# Substitutions in a minibinder against Vibrio vulnificus VV0948

The target is the UPF0319 protein VV0948, or possibly one domain of it: ANLTLQKEITPQIVNGEGVTLQEVHNGNRIELKPGHNQIAVTIGQIVFEDGKRRKFDSQPLLLEFVAKPEQALTLEYGKFRTIDDAKKFENNPTVHLTDAQGNPVAFTMVQLYKGGLQGFRDYEREVADYNAQKAQKADSAPLVNHDPKAMDLKTAFKEMTRQEQQAFMQWAMQNLK

The starting minibinder has 83 residues: NEKERIIRKIIKDLEELIEILFRLFFSEDKEIMRELVEKAFKLVVKIDPLVVRAKNKYYKRRFQRLLRIYRYLKSNFEFMEEQ

The two are predicted to dock like this:
């Protein structure tokens, strides 16, 4: 089975592992196993606020679905124009999974929400944590950012001088686990 | 041995990638940023098959984390260029 992704959709995790460059064919297609698949994707597009261009980056969306052998699937979403539309999308994200005939394919979806710098998120850990919580039958409401430290750090980083930001980022990149 | 040599190449290339990403993150000059994005891309293309060949989960994970940072910074640069 394979999945073709709309230009604005980036595959981040496939079945628990990060997606390598070699795994993305023609810049927009990934291979899936027959049967159950779990993928995490992010959406990025330009939006407008008061006439100004802004970059919208979604939280990771974690999808689960069953793929038939040799099935060709397509994942798409409705692009939007304004920052208000982006806020609506963030509150209630909507994507469309279809087969080669354009028929909808059943899937479940949750949004993984966590504060912090987007490029530094550990999506593999976040997906693993979600799966562990689901297996325990704990209250599995969509993940909400429960890390007030991460929120405080983002604010603190913005208030640093440029030199302080540079020192922190160099340390962080060298100390990534 | 062969795996040890591959891993040493990965470590060296990852260290170089970290330096380039650090410079890209704090660069304000569009021409320098373009050069750094291109240099980082060449490293990423070089490291990806080495990490696969090494079959080492620790270095694969480290590379994936840096690759995600690279994609974020590249996307920010491309957004700036489109103005």
């Amino acid at each position: 089975a394979n999945l073709t992704l709309q230009k604005e959709i980036t595959p981040q995790i496939v079945n628990g592992e990060g997606v390598t460059l070699q795994e993305v064919h023609n810049g927009n297609r990934i291979e899936l196993k027959p049967g159950h698949n779990q993928i995490a994707v992010t959406i990025g597009q330009i939006v407008f606020e008061d006439g100004k261009r802004r970059k919208f980056d979604s939280q990771p969306l974690l999808l689960e679905f069953v793929a038939k052998p040799e099935q060709a699937l397509t994942l798409e979403y409705g692009k939007f124009r304004t920052i208000d539309d982006a806020k609506k999308f963030e509150n209630n994200p909507t994507v469309h999974l279809t087969d080669a005939q354009g028929n909808p394919v059943a899937f479940t979806m949750v949004q993984l929400y966590k504060g912090g710098l987007q490029g530094f998120r550990d999506y593999e850990r976040e997906v693993a944590d979600y799966n562990a919580q689901k297996a325990q039958k704990a209250d599995s409401a969509p993940l909400v950012n429960h890390d007030p430290k991460a929120m405080d750090l983002k604010t603190a980083f913005k208030e640093m001088t440029r030199q302080e930001q540079q020192a922190f980022m160099q340390w962080a990149m060298q100390n990534l686990k | 041995n062969e795996k040890e040599r591959i891993i040493r190449k990965i470590i060296k290339d990852l260290e170089e990638l970290i330096e380039i990403l650090f410079r890209l993150f704090f660069s304000e000059d569009k021409e320098i940023m373009r050069e750094l994005v291109e240099k980082a891309f060449k490293l990423v293309v070089k490291i990806d098959p080495l990490v696969v060949r090494a079959k080492n989960k620790y270095y694969k994970r480290r590379f994936q984390r840096l690759l995600r940072i690279y994609r974020y910074l590249k996307s920010n640069f491309e957004f700036m260029e489109e103005q």

The site combines target residues Glu17 to Gln22, a stretch from Gly119 to Glu124 with aromatic and acidic side chains, and a basic strand from Arg53 to Lys55. The starting binder's third helix spans all three, its second meets target Leu21, and its first lies near target Gln170 and Met173.

All structures and binding effects here are computed, not measured. Each variant is compared with its parent, the best design up to that point.

## p.Phe22Met and p.Arg65Gln

What happens when the binder gives up a ring and a positive charge? The variant is predicted to bind worse and is dropped. In the parent, Phe22 rests on target Gln170, while Arg65 pairs with target Asp122 and hydrogen-bonds to the target's Phe120 backbone. Glutamine cannot form that salt bridge, but the variant has no reliable placement against which to check this explanation.

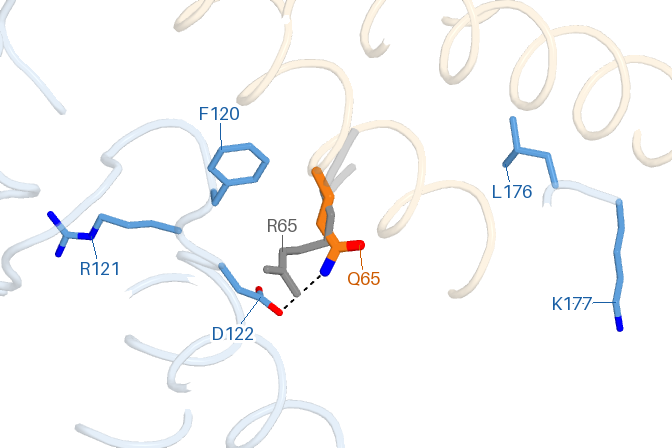
The p.Arg65Gln substitution, with the old side chain gray, the new one orange, and target residues including Phe120 and Asp122 blue. Throughout, dashed lines are the polar contacts of just the one model drawn; the text goes by what most predictions agree on, which may be fewer bonds.

## p.Phe22Asn and p.Tyr72Ser

How do small polar residues fare in place of two rings? Predicted binding is about the same, so the parent stays. Binder Asn22 adds a hydrogen bond to target Gln170, while Ser72 only grazes target Gly119, where tyrosine packs. Binder Arg68 also loses its bond to target Gln12, so gains and losses may cancel.

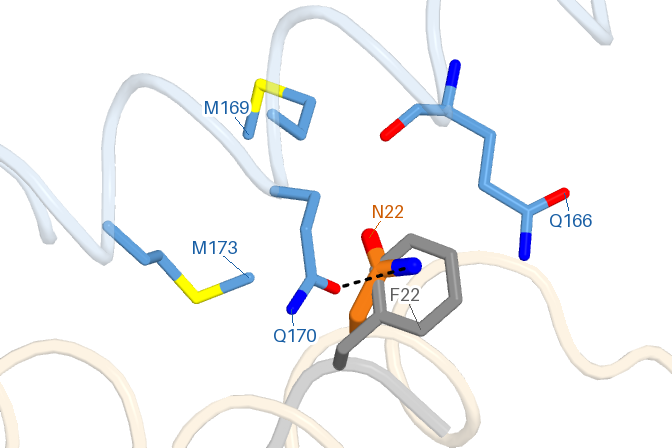
The p.Phe22Asn substitution beside target Gln170 and Met173.

## p.Ile11Glu and p.Phe22Met

What do a glutamate and a methionine do in the first helix? The variant scores level with the parent and is not kept. Binder Ile11 has no lasting target contact to lose, and the variant's position is too uncertain for contacts to explain the result.

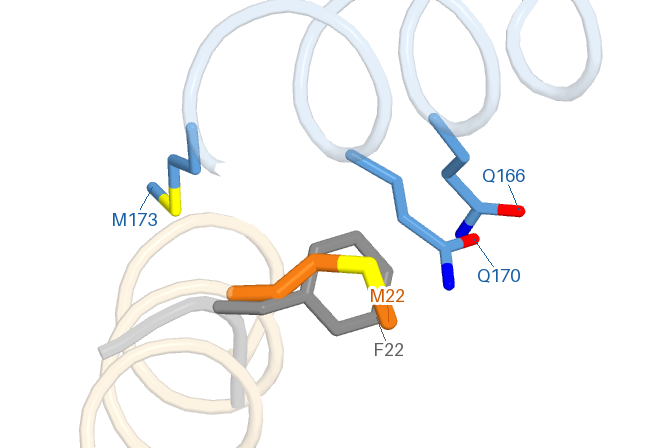
The p.Phe22Met substitution near target Gln166, Gln170 and Met173.

## p.Asn1Ser and p.Phe22Met

And if that methionine comes with a serine at the chain's start? The modelled interaction is essentially unchanged, and the parent stands. Binder position 1 stays off the interface, and Met22 lies on target Gln170 as phenylalanine does, suggesting that the ring is dispensable.

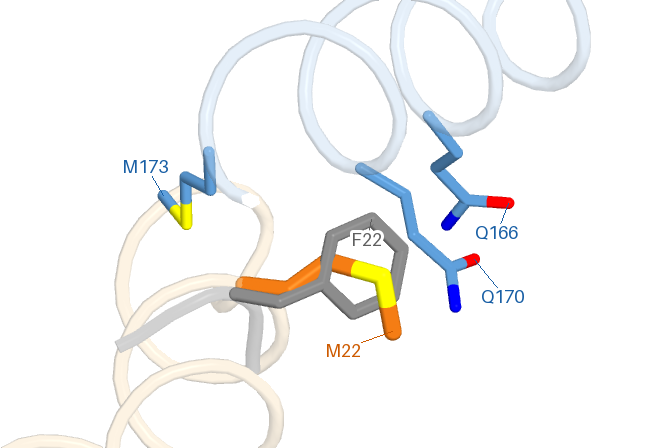
Target Gln166, Gln170 and Met173 around p.Phe22Met.

## p.Phe22Met, p.Gln64Thr and p.Ile69Ala

What if the methionine accompanies two shorter side chains in the third helix? This is a far better predicted binder, and it becomes the parent. Binder Thr64 keeps glutamine's contact with target Gly18, adds packing on target Val19 and hydrogen-bonds to target Glu124. Binder Ala69 still touches target Phe120 and gains a backbone-to-backbone hydrogen bond with target Gly119, while binder Met22 moves to target Met173. Shorter side chains may let the helix settle closer, though no single substitution can take the credit.

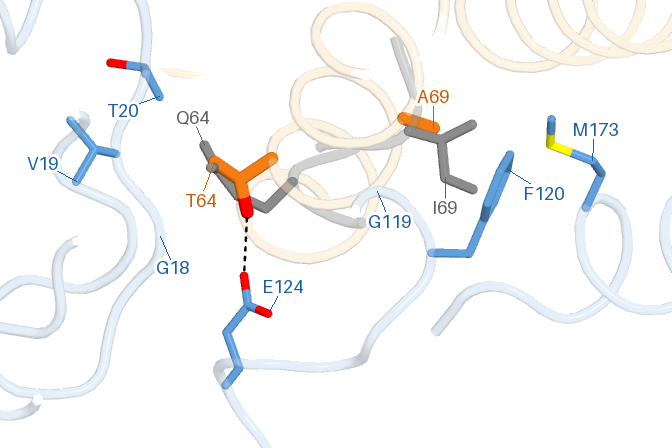
The p.Gln64Thr and p.Ile69Ala substitutions with target Gly18, Val19, Gly119, Phe120 and Glu124.

## p.Ile18Met and p.Ala69Ile

Does restoring isoleucine matter when another methionine is added? Predicted binding hardly moves, and neither change is kept. Binder Ile69 retains packing on target Phe120 but loses the backbone bond. Binder Met18 packs against target Leu176, whereas Ile18 only brushes target Met173. Either new contacts compensate, or alanine is not essential to the earlier gain.

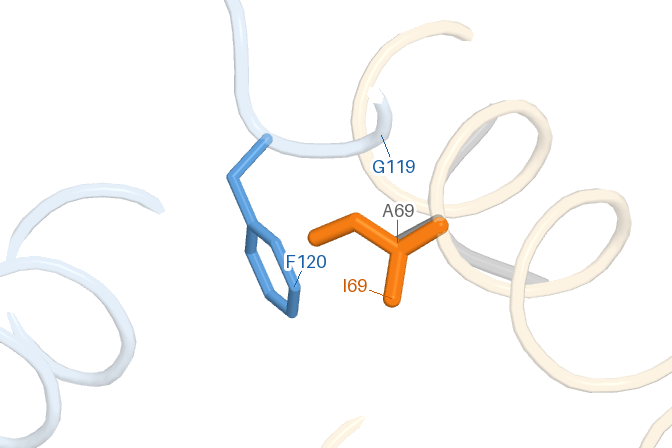
The p.Ala69Ile substitution beside target Gly119 and Phe120.

## p.Asp48Tyr, p.Thr64Ser and p.Tyr72Leu

What follows from changing these three interface residues together? The modelled interaction gets far weaker, and the variant is discarded. In the parent, Asp48 hydrogen-bonds to the target backbone at Leu21 and Gln22, Thr64 bonds to target Glu124, and Tyr72 covers target Gln118 to Phe120. A bulky tyrosine probably cannot reproduce aspartate's backbone bonds, but without a dependable model of the complex the cause remains open.

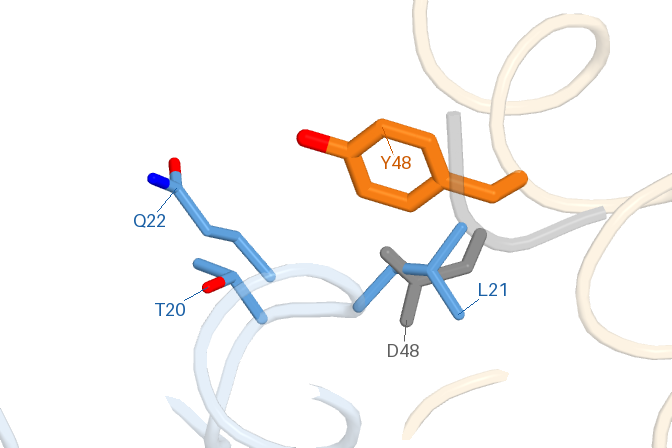
The p.Asp48Tyr substitution by target Thr20, Leu21 and Gln22.

## p.Arg65Ser and p.Leu66Trp

What comes of shrinking one residue and enlarging its neighbour? The variant scores about the same as the parent, which stays. Binder Ser65 lacks arginine's salt bridge and backbone bond, while Trp66 lies against target Phe120 instead of leucine's partner, target Leu176. The aromatic packing may offset the lost polar contacts.

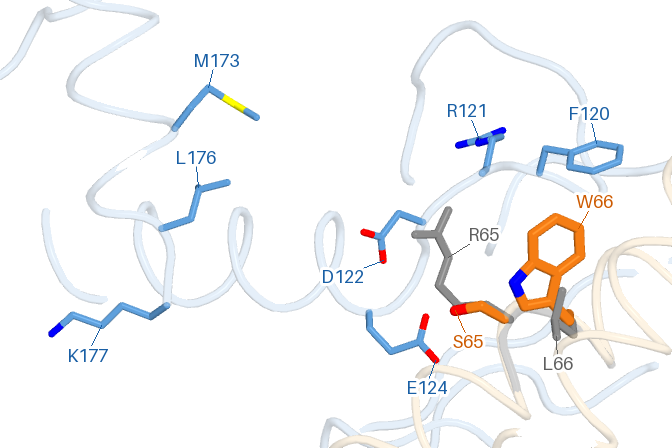
The p.Arg65Ser and p.Leu66Trp substitutions with target Phe120, Asp122 and Leu176.

## p.Ile7Leu and p.Arg61Tyr

How does trading a charge for a ring work alongside a conservative swap? The variant is predicted to bind slightly better and becomes the parent. Binder Arg61 forms salt bridges with target Asp122 and Glu124; Tyr61 packs against both and hydrogen-bonds to the aspartate. That packing may repay the lost charge. Binder position 7 makes no steady target contact either way, but its effect is not isolated.

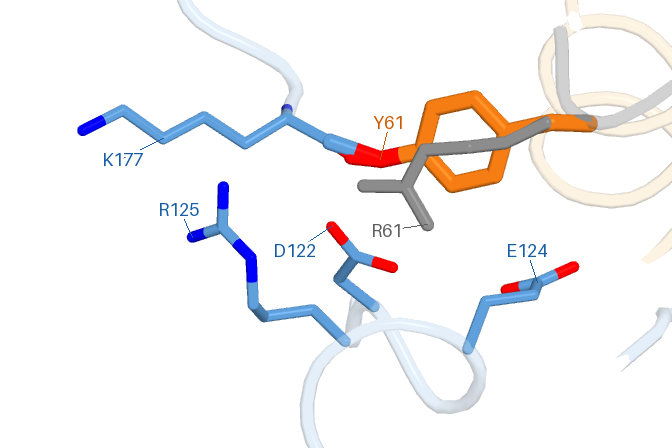
The p.Arg61Tyr substitution near target Asp122 and Glu124.

## p.Ile32Glu, p.Thr64Ser and p.Asn76Asp

What is the effect of two new acids and one less methyl group? The variant scores below the parent and is set aside. Binder Asp76 turns a hydrogen bond with target Lys55 into a salt bridge. Binder Ser64 still bonds to target Glu124 but no longer packs against target Gly18. That loss may matter, or Glu32, which is off the interface, may unsettle the binder's own fold.

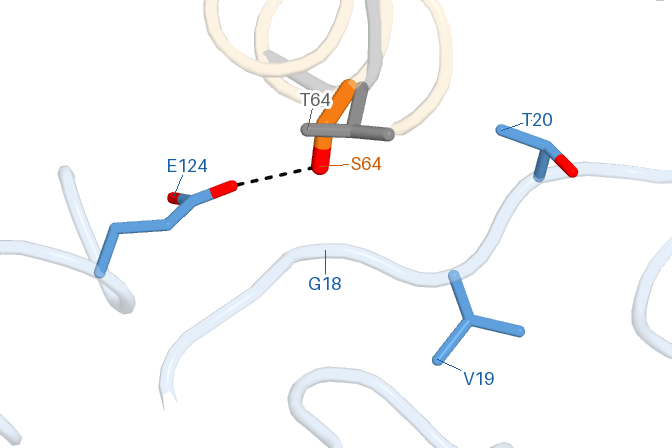
The p.Thr64Ser substitution with target Gly18 and Glu124.

## p.Tyr61Asn, p.Asn76Tyr and p.Gln83Phe

What if one ring is removed and two appear near the binder's end? The result is a far poorer predicted binder, so the parent remains. Binder Asn61 bonds to the target's Gly18 backbone but abandons target Asp122. Binder Tyr76 loses asparagine's bond to target Lys55, and Arg65 loses its bond to target Phe120. Closer packing of binder Phe83 on target Arg53 apparently cannot compensate.

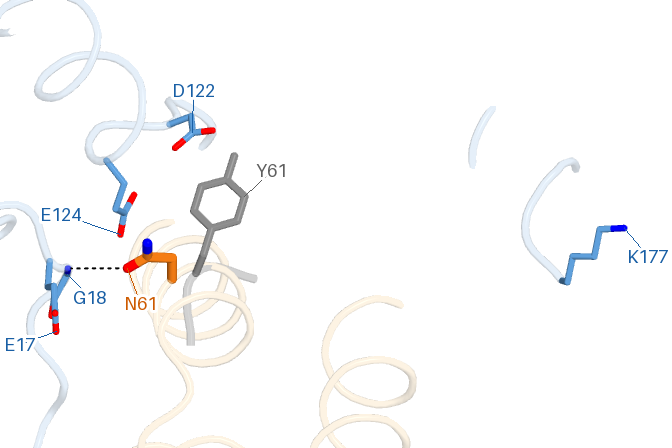
The p.Tyr61Asn substitution among target Gly18, Asp122 and Glu124.

## p.Tyr61Arg, p.Arg65Asp and p.Phe79Tyr

How does the interface take rearranged charges and an added hydroxyl? These substitutions are predicted to weaken binding and are not carried forward. Binder Arg61 regains its salt bridges, but Asp65 sits near target Asp122 and probably repels it. The binder shifts, and of phenylalanine's target partners, Ile46 and Arg53 to Lys55, binder Tyr79 keeps only Arg54, now with a hydrogen bond.

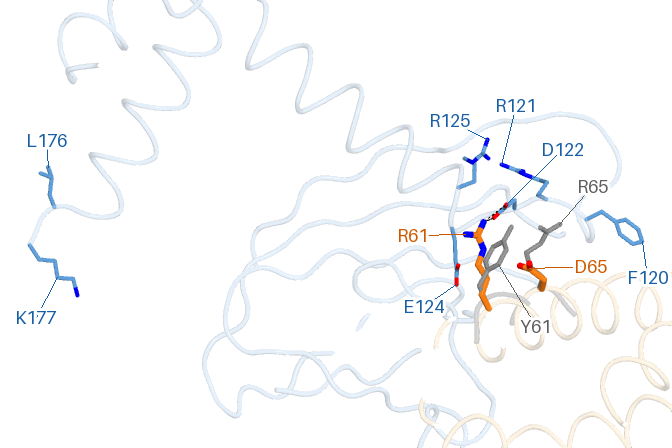
The p.Tyr61Arg and p.Arg65Asp substitutions near target Phe120, Asp122 and Glu124.

## p.Pro49Asn and p.Phe63Tyr

What do a new amide and a new hydroxyl bring? The modelled interaction gets stronger, and this variant becomes the parent. Binder Asn49 hydrogen-bonds to target Gln22, which proline scarcely reaches, while Tyr63 rests on target Thr20 as phenylalanine does. The new bond is a plausible cause, although the substitutions are only tested together.

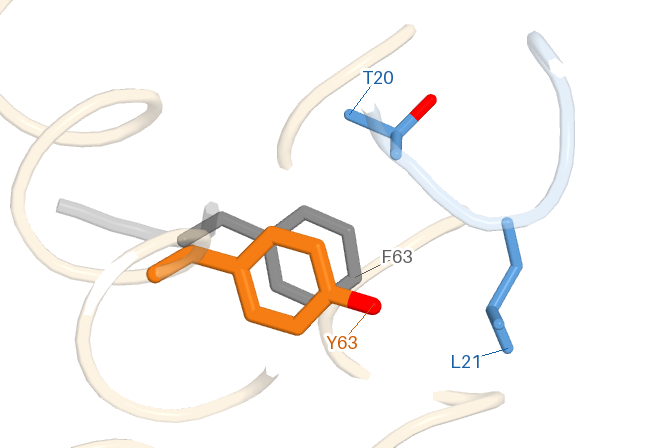
The p.Phe63Tyr substitution beside target Thr20 and Leu21.

## p.Ile18Gln and p.Phe25Glu

What happens when two hydrophobic residues in the first helix turn polar? Predicted binding is much the same, and the parent is retained. Binder position 18 has no steady target contact in either form, and Glu25 lies against target Leu117 and Phe120 as phenylalanine does. This contact seems not to require a ring.

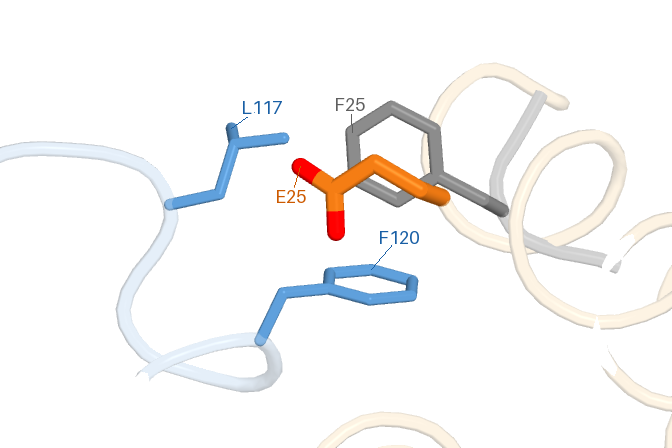
The p.Phe25Glu substitution with target Leu117 and Phe120.

## Which design comes out ahead?

The best design carries p.Ile7Leu, p.Phe22Met, p.Pro49Asn, p.Arg61Tyr, p.Phe63Tyr, p.Gln64Thr and p.Ile69Ala. It is predicted to bind far better than the start, with a confidently modelled interface.

Its sequence is: NEKERILRKIIKDLEELIEILMRLFFSEDKEIMRELVEKAFKLVVKIDNLVVRAKNKYYKYRYTRLLRAYRYLKSNFEFMEEQ

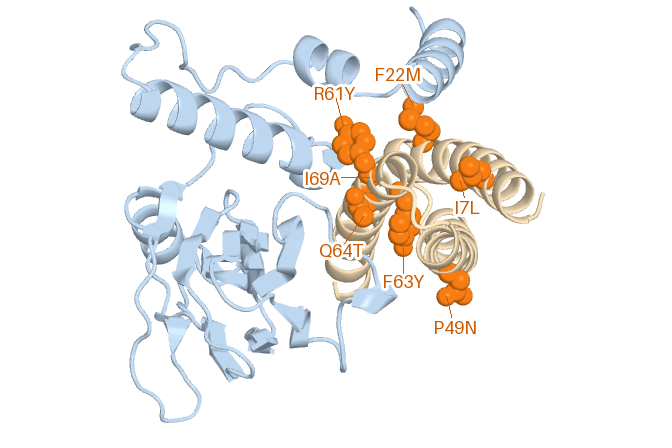
The whole final complex, with the target pale blue, the binder pale orange and side chains that differ from the start as orange spheres.

## What does this target want from a binder?

The predictions favor an interface carried by the binder's third helix: tyrosine at 61 over target Asp122 and Glu124, threonine at 64 for both packing and hydrogen bonding, and alanine at 69 against target Phe120, though isoleucine can be tolerated. Binder Arg65 and Arg68 complement the target's acids, while binder Asn76, Phe79 and Glu82 meet its basic strand. On the second helix, the predictions favor short polar residues, Asp48 and Asn49, facing target Leu21 and Gln22. The first-helix positions tested appear more permissive.

Variants with a bulky ring at binder position 48 or 76, asparagine at 61, serine at 64, glutamine or aspartate at 65, or tyrosine at 79 are poorer predicted binders. Each of these comes with other substitutions, so they are choices to be wary of rather than proven causes.